How does a small protein grip a surface where greasy side chains lie among charges and exposed backbone? Burying the greasy parts pays, but every polar group stripped of water needs a new partner. Our target, a bacterial GIY-YIG domain-containing protein, poses this problem across strands, helices and loops. Every binding outcome here, like every structure, comes from computation and has not been measured.

The target reads: MFYTCILETADNSYYIGSTVNLKDRLKRHQNGQIRYTKSRLPVILVYKEPYNTRAEAVRREKQLKSWKDRAMLESLINTFDGPIV

The starting binder, our running best at the outset, has 76 residues: QEQEEELSYEELKRKLEELIKKTPKKTVRKDALEMLKEGSFSKKQLRRLIRMFKRNNAYYAANGYKPAAEEEEEEQ

Structure prediction before any mutation:
């Protein structure tokens, strides 16, 4: 199972990424191994979407990044169970 | 913020856990509790997490918790 995810950083920015292992990816962020978030630690997971293939997860990641619109991302995050799962 | 600097490590961790438990989004709450349990955070990082969850909880309260899940709960 692959995931597209949104992380919130300590300085209130959003990081959009994709991965096959969310727990490992979050650990890598918290350990300072990802340049973009290293100066903005800690991070928290605020959104995830599952996909059957890496290509689908990456395509969604690029789509979310293309929005360049915080309000659209927040709207997505708010509808995600985010909802209660 | 100055109050969090006066707290001990264990007091910060307890305060953060309480804030996470109040987070209305179940998945965020679950993942954050696991992160806190498994992670090794400094006091500075705990204070930052406290600020993040305080802000997020205030945001959710101001928006009335109207994500799709809130609407589903009204069914019950």
């Amino acid at each position: 199972m692959f995931y597209t995810c949104i992380l919130e950083t300590a300085d209130n920015s959003y990081y959009i990424g994709s991965t096959v292992n969310l727990k490992d990816r979050l650990k890598r962020h918290q350990n300072g191994q990802i340049r973009y978030t290293k100066s903005r630690l800690p991070v928290i997971l605020v959104y995830k979407e599952p996909y059957n293939t890496r290509a689908e997860a990456v395509r969604r990641e690029k789509q979310l990044k293309s929005w360049k619109d915080r309000a659209m991302l927040e709207s997505l995050i708010n509808t995600f169970d985010g909802p209660i799962v | 913020q100055e109050q969090e600097e006066e707290l001990s490590y264990e007091e910060l961790k307890r305060k953060l856990e309480e804030l996470i438990k109040k987070t209305p989004k179940k998945t965020v709450r679950k993942d954050a509790l696991e992160m806190l349990k498994e992670g090794s955070f400094s006091k500075k990082q705990l204070r930052r997490l406290i600020r993040m969850f305080k802000r997020n909880n205030a945001y959710y309260a101001a928006n009335g918790y109207k994500p799709a899940a809130e609407e589903e709960e009204e069914e019950q």

Binder Ala69 sits in a loop with no steady target contact. Would Ala69 to Glu be expected to raise or lower binding? Neither; it is predicted to leave binding about the same. Glu finds no lasting partner either, so the running best stays.

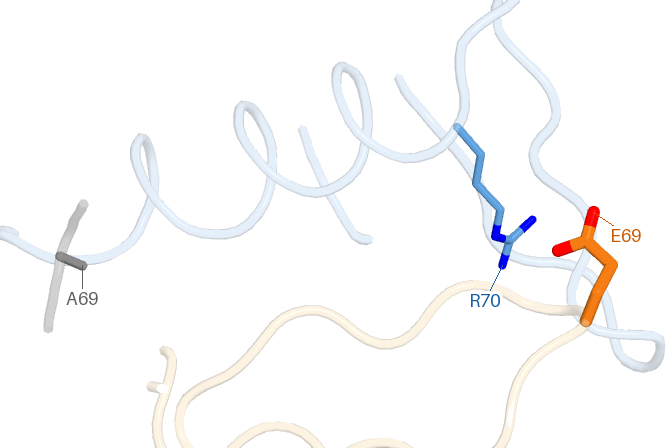
Ala69 to Glu near target Arg70, with the old binder laid onto the new pose, the old side chain gray, the new one orange and target residues blue. The close-ups each come from a single predicted structure, whose polar contacts are dashed; some don't hold up in repeat predictions, and the text doesn't count them.

The binder's loop residue Phe41 rests against target Gln30, and Leu49, in its third helix, against target Pro42. What do Phe41 to Tyr and Leu49 to Val do to the interaction? They are predicted to loosen it greatly, and are dropped. No dependable pose emerges. The added hydroxyl or the shorter, branched Val might spoil the fit, but we cannot separate them.

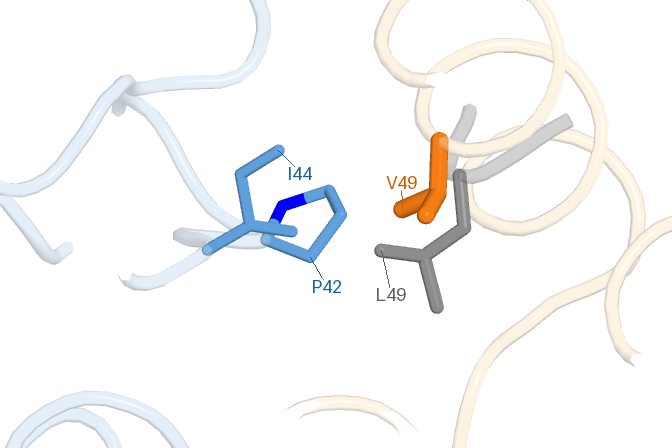
Leu49 to Val, with target Pro42 and Ile44.

In the binder's third helix, Arg55 touches and hydrogen-bonds to target Asn12, while loop residue Ala68 has no steady partner. After Arg55 to Phe and Ala68 to Lys, is the binder expected to attach better? No, it is predicted to attach far less well, and neither is kept. The pose becomes uncertain. Phe cannot supply Arg's hydrogen bond, a plausible cause, though Lys68 may contribute.

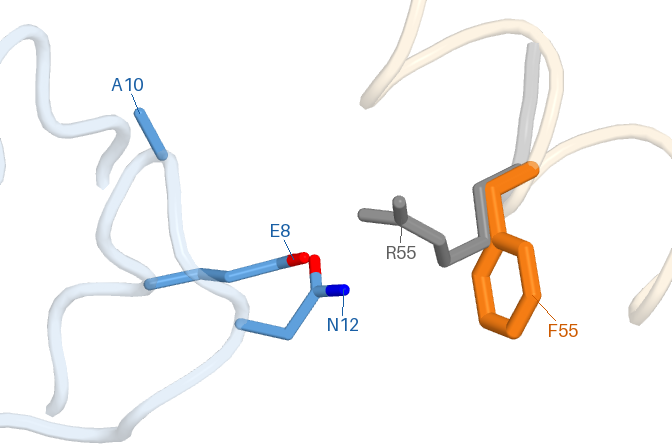
Arg55 to Phe, laid onto the earlier pose, with target Glu8, Ala10 and Asn12.

Along that helix, Asn56 hydrogen-bonds to target Glu8, and Tyr59 to target Asn78. What verdict would you give Asn56 to Arg with Tyr59 to Lys? Favourable; predicted binding goes up, and this mutant becomes the running best. Arg56 forms salt bridges with target Glu8 and Glu74 and a hydrogen bond with Tyr14, while Lys59 also pairs with Glu74. Long, positive side chains seem to suit this acidic patch.

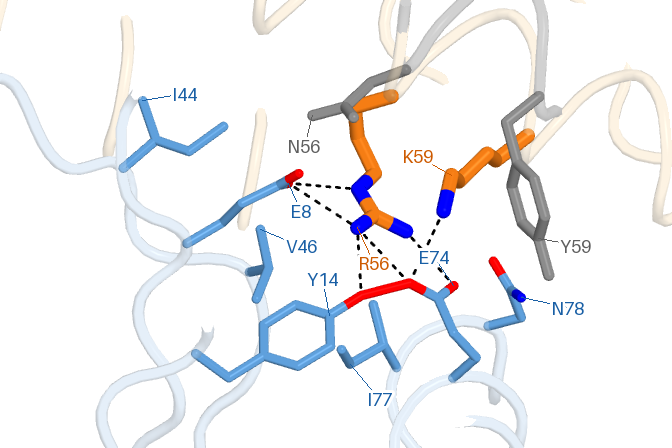
Asn56 to Arg and Tyr59 to Lys, with target residues including Glu8, Tyr14 and Glu74.

Asp31, in the binder's second helix, lies against target Leu45 and forms a salt bridge with target Lys48. True or false: with Asp31 to Ser, the binder is no longer predicted to bind as well as the running best. False; it is predicted to bind better, and we carry Ser31 forward. Ser keeps the Leu45 contact but gives up the salt bridge. Perhaps a small, neutral group costs less to bury beside leucine.

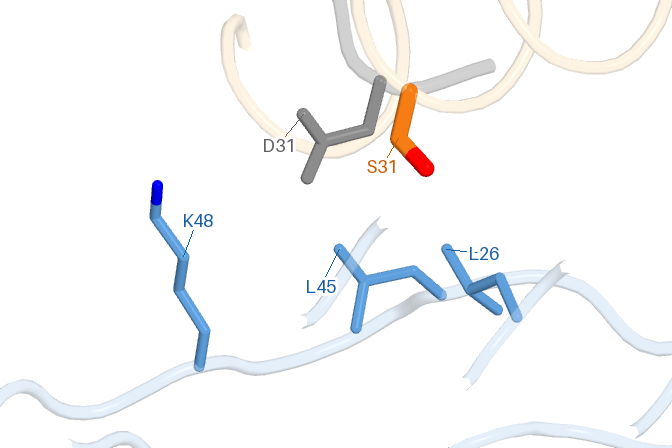
Asp31 to Ser, with target Leu26, Leu45 and Lys48.

Binder Val28 touches target Val46, and binder Lys59 pairs with Glu74 but sits near the like charge of target Arg70. With Val28 to Gln and Lys59 to Met, would predicted binding get stronger? No, it is expected to weaken, so both are set aside. The pose shifts: Gln28 reaches the target's Phe80 and Asp81 backbone and Ile84, while Met59 meets Glu74, Ile77 and Asn78. Losing the nonpolar Val46 contact may be the cost, though neither replacement is isolated.

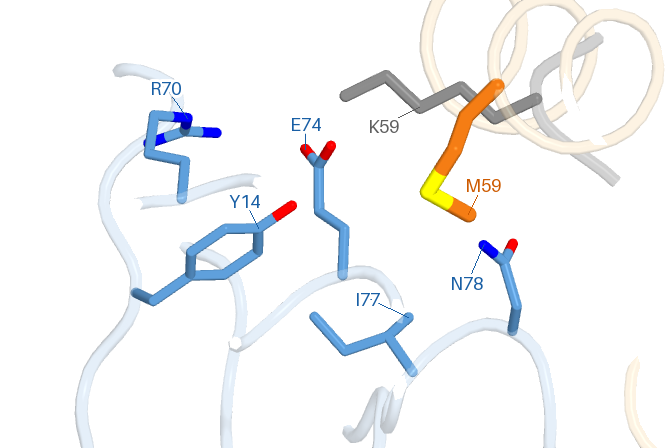
Lys59 to Met, with target residues including Arg70, Glu74, Ile77 and Asn78.

The binder's loop residue Lys25 hydrogen-bonds to the backbone of target Asn78 and Phe80 and lies along Phe80, Asp81 and Gly82. Would Lys25 to Met be expected to raise or lower binding? Neither, by the prediction, and Lys stays. Met leans on Asn78 and Asp81 without those hydrogen bonds, suggesting that the charge is dispensable.

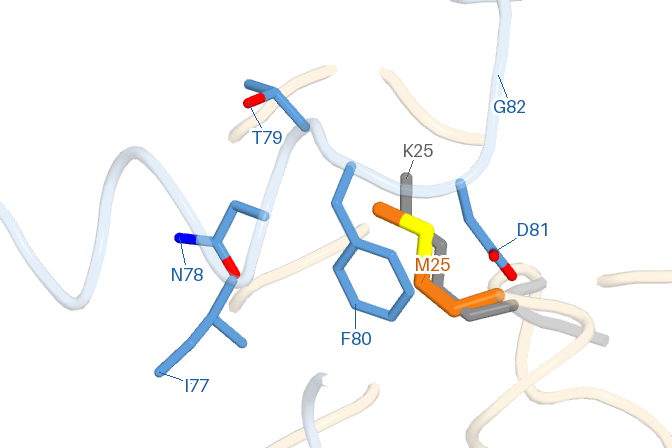
Lys25 to Met, with the target stretch from Ile77 to Gly82.

With Lys25 holding that same stretch, binder Met35 only grazes target Gln30, Val43 and Ile44, and binder Tyr60 brushes Val46, Ile77 and Asn78. What do Lys25 to Val, Met35 to Gln and Tyr60 to Leu do to the interaction? They loosen it in the prediction, and none is kept. Val25 and Leu60 touch Asn78, while Gln35 meets target Leu26 and Ile44 and hydrogen-bonds to the Val43 and Leu45 backbone. Val's short reach could outweigh those gains, but the blame is unresolved.

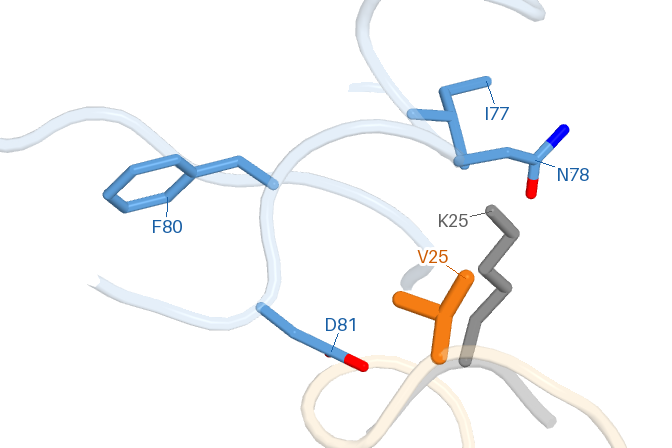
Lys25 to Val, with the old binder laid onto the new pose, near target Ile77, Asn78, Phe80 and Asp81.

Binder Arg56 engages target Glu8, Glu74 and Tyr14. After Arg56 to Asn, is the binder expected to attach better? No, it is predicted to attach less well, so Arg stays. Asn manages only a hydrogen bond to Glu8. This lone reversal suggests that Arg's reach and charge matter in their own right.

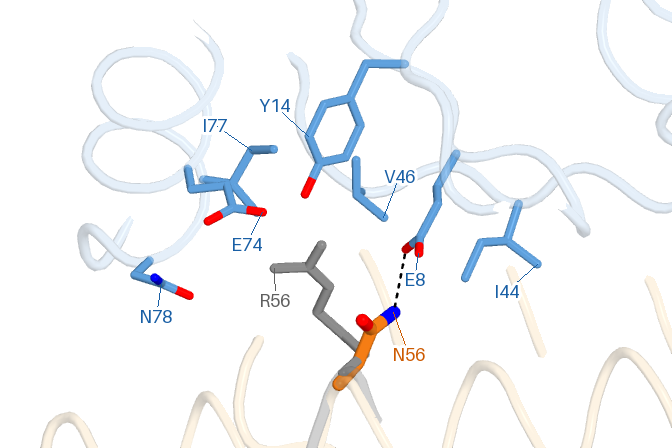
Arg56 to Asn, with target residues including Glu8, Tyr14 and Glu74.

The binder's loop residue Tyr65 hydrogen-bonds to the target's Asn78 backbone and touches Asn78, Gly82, Pro83 and Val85. What is your verdict on Tyr65 to Trp? Neutral; computed binding is flat, and Tyr remains. Trp sheds the packing but keeps the hydrogen bond, which may be the more useful contact.

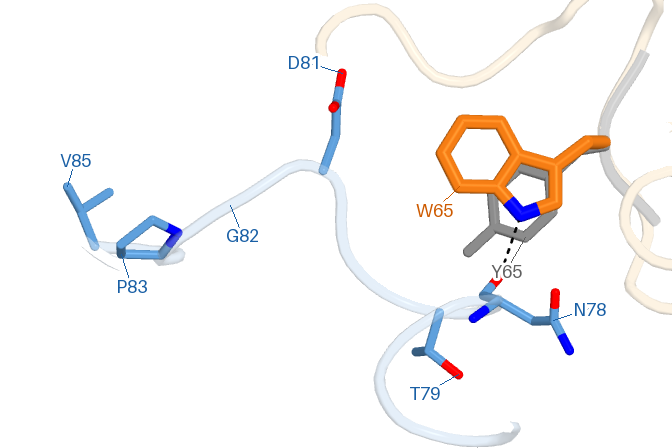
Tyr65 to Trp, with target residues including Asn78, Gly82, Pro83 and Val85.

Binder Lys25 and Tyr65 both hold the target's Asn78 backbone, and Lys59 lies between target Glu74 and Arg70. True or false: with Lys25 to Met, Lys59 to Met and Tyr65 to Trp together, the binder is no longer expected to bind as well. False; predicted binding improves, making this the running best. Met25 covers Asn78, Phe80 and Asp81, Met59 rests on Glu74, and Trp65 keeps the backbone bond. Relief of repulsion from Arg70 may help, but Met59 is never tested alone, so the credit belongs to the combination.

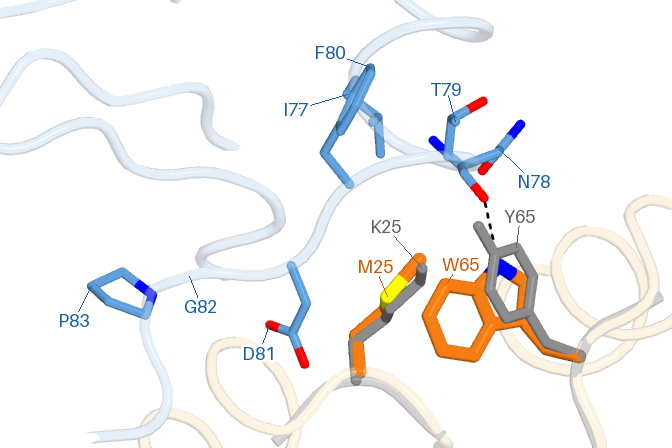
Lys25 to Met and Tyr65 to Trp, with the target stretch from Ile77 to Pro83.

Lys26, in the binder's second helix, hydrogen-bonds to target Asp81 through its own backbone. With Lys26 to His, would computed binding get stronger? No, it is expected to stay about the same, and we keep Lys. His makes the same bond, presumably because the side chain plays no part in it.

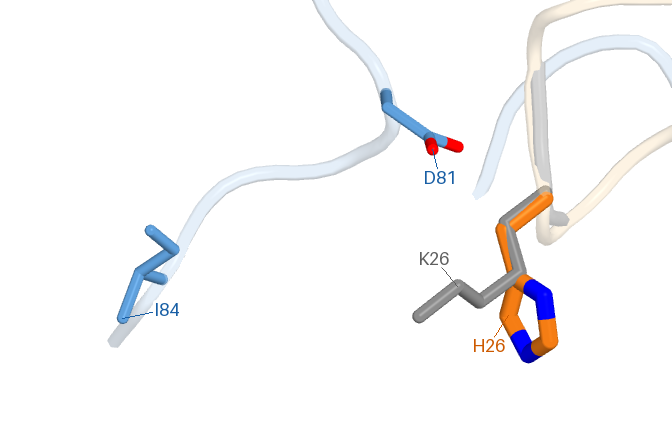
Lys26 to His, with target Asp81 and Ile84.

Binder Phe41 still rests on target Gln30. Would Phe41 to Ala be expected to raise or lower binding? It is predicted to lower it sharply, so Phe stays. Ala has no steady contact, and packing against target Lys23, Lys48 and Phe80 also lapses. The ring probably helps seat the whole binder.

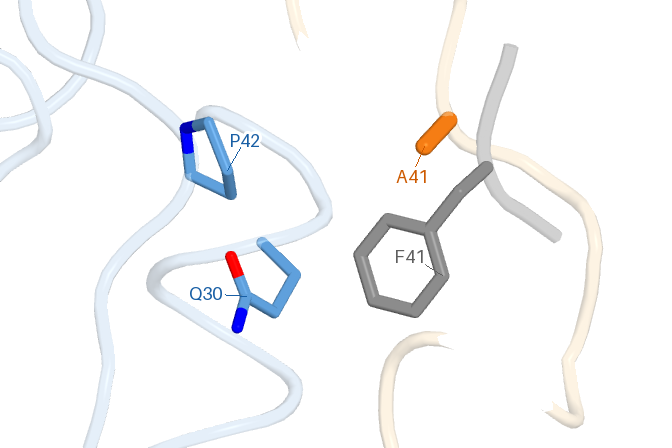
Phe41 to Ala, with target Gln30 and Pro42.

In the binder's third helix, Gln45 and Arg48 both touch target Pro42, and Arg48 hydrogen-bonds to the target's Leu41 backbone. What do Gln45 to Ile and Arg48 to Glu do to the interaction? They are predicted to loosen it, and are dropped. Both still touch Pro42, but the hydrogen bond disappears, as does binder Phe41's contact with Gln30. Glu cannot donate to a backbone carbonyl, a possible cause, though Ile45 may share the blame.

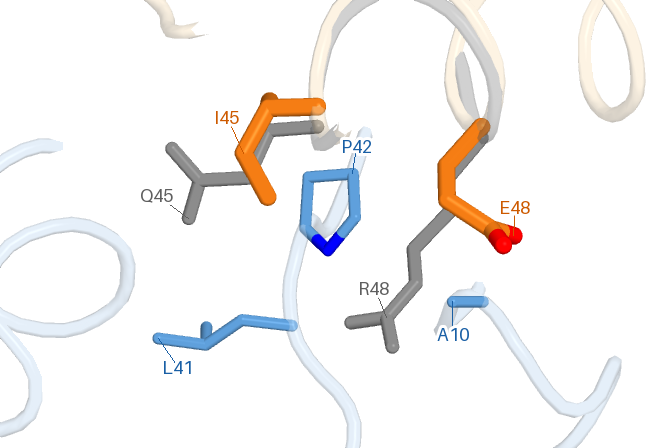
Arg48 to Glu and Gln45 to Ile, with target Ala10, Leu41 and Pro42.

Binder Arg56 now pairs with target Glu8, hydrogen-bonds to Tyr14 and Asn78, and touches Val46. After Arg56 to Ala, is the binder expected to attach better? No, it is predicted to attach far less well, and Arg is retained. No reliable pose remains, probably because a methyl group can replace none of those polar links.

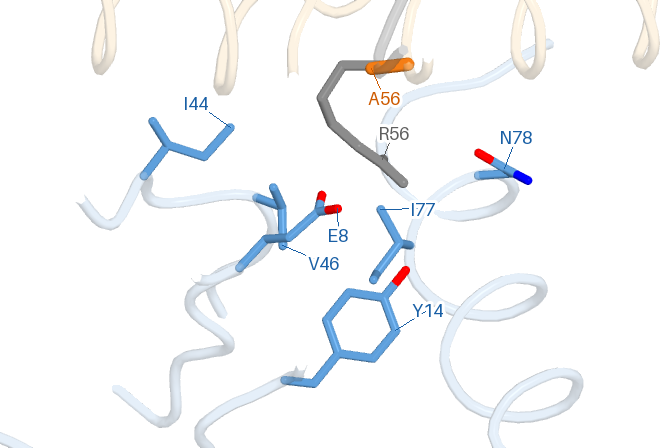
Arg56 to Ala, with target residues including Glu8, Tyr14, Val46 and Asn78.

Binder Lys13 has no steady target contact, Thr27 touches target Lys48 and bonds to Asp81 through backbone and side chain, and Trp65 holds the Asn78 backbone. What verdict would you give Lys13 to Arg, Thr27 to Tyr and Trp65 to Asp? Strongly unfavourable; computed binding falls steeply, and all are discarded. The pose moves, Tyr27 settles on target Leu45, Val46 and Phe80, and neither Arg13 nor Asp65 finds a partner. Losing the bonds to Asp81 and Asn78 is a likely reason, although no replacement is isolated.

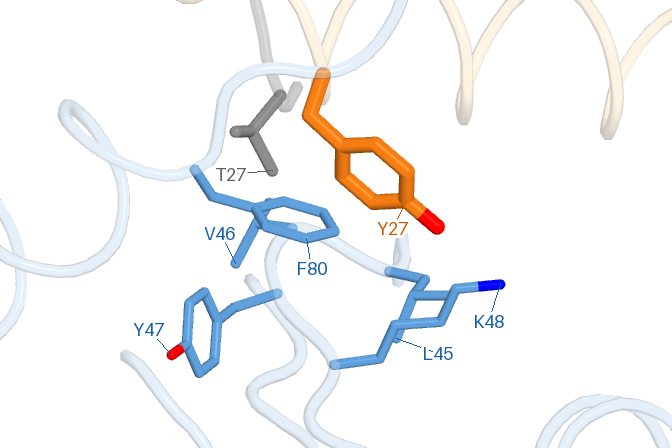
Thr27 to Tyr, with the old binder laid onto the new pose, near target residues including Leu45, Val46 and Phe80.

Binder Met25 lies across target Asn78, Phe80 and Asp81. True or false: with Met25 to Asn, the binder is no longer expected to bind as well. True, it is predicted to bind less well, and Met stays. Asn hydrogen-bonds to the Phe80 backbone and touches Asp81, but loses the packing on Asn78 and Phe80. Since Lys and Met perform similarly, length seems to matter here.

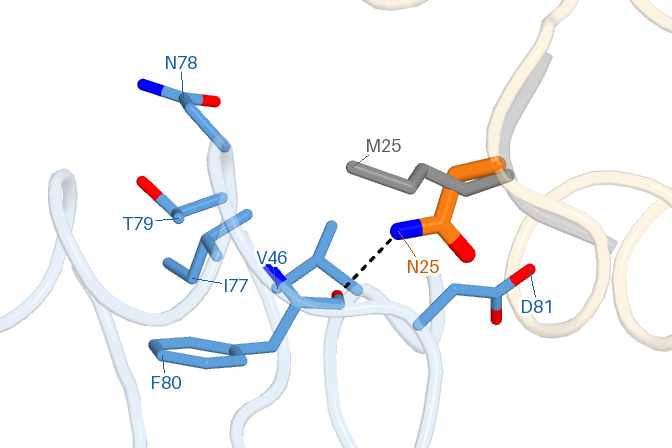
Met25 to Asn, with target residues including Asn78, Phe80 and Asp81.

The overall best therefore carries Met25, Ser31, Arg56, Met59 and Trp65, and is predicted to bind far better than the start, with a confidently modelled interface: QEQEEELSYEELKRKLEELIKKTPMKTVRKSALEMLKEGSFSKKQLRRLIRMFKRRNAMYAANGWKPAAEEEEEEQ

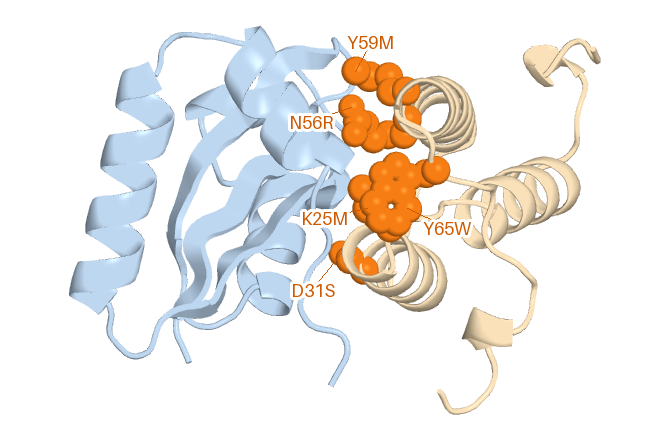
The final complex, with the target pale blue, the binder pale orange and side chains that differ from the start as orange spheres.

So what does this target want? The predictions most clearly favour Arg at binder position 56, reaching target Glu8 and Tyr14, and Phe at 41, against Gln30. They prefer small, neutral Ser to Asp at 31, and a long side chain at 25. With Met25, they favour Met at 59 and Trp at 65, whose ring can donate a hydrogen bond. Less certainly, since these change only in groups, they support keeping binder Thr27, Arg48 and Arg55 for hydrogen bonds, and Val28 and Leu49 for nonpolar contact. Positions 26 and 69 tolerate the replacements tried. Above all, the predictions warn against shortening 25, 41 or 56, and against assuming that every salt bridge is worth keeping.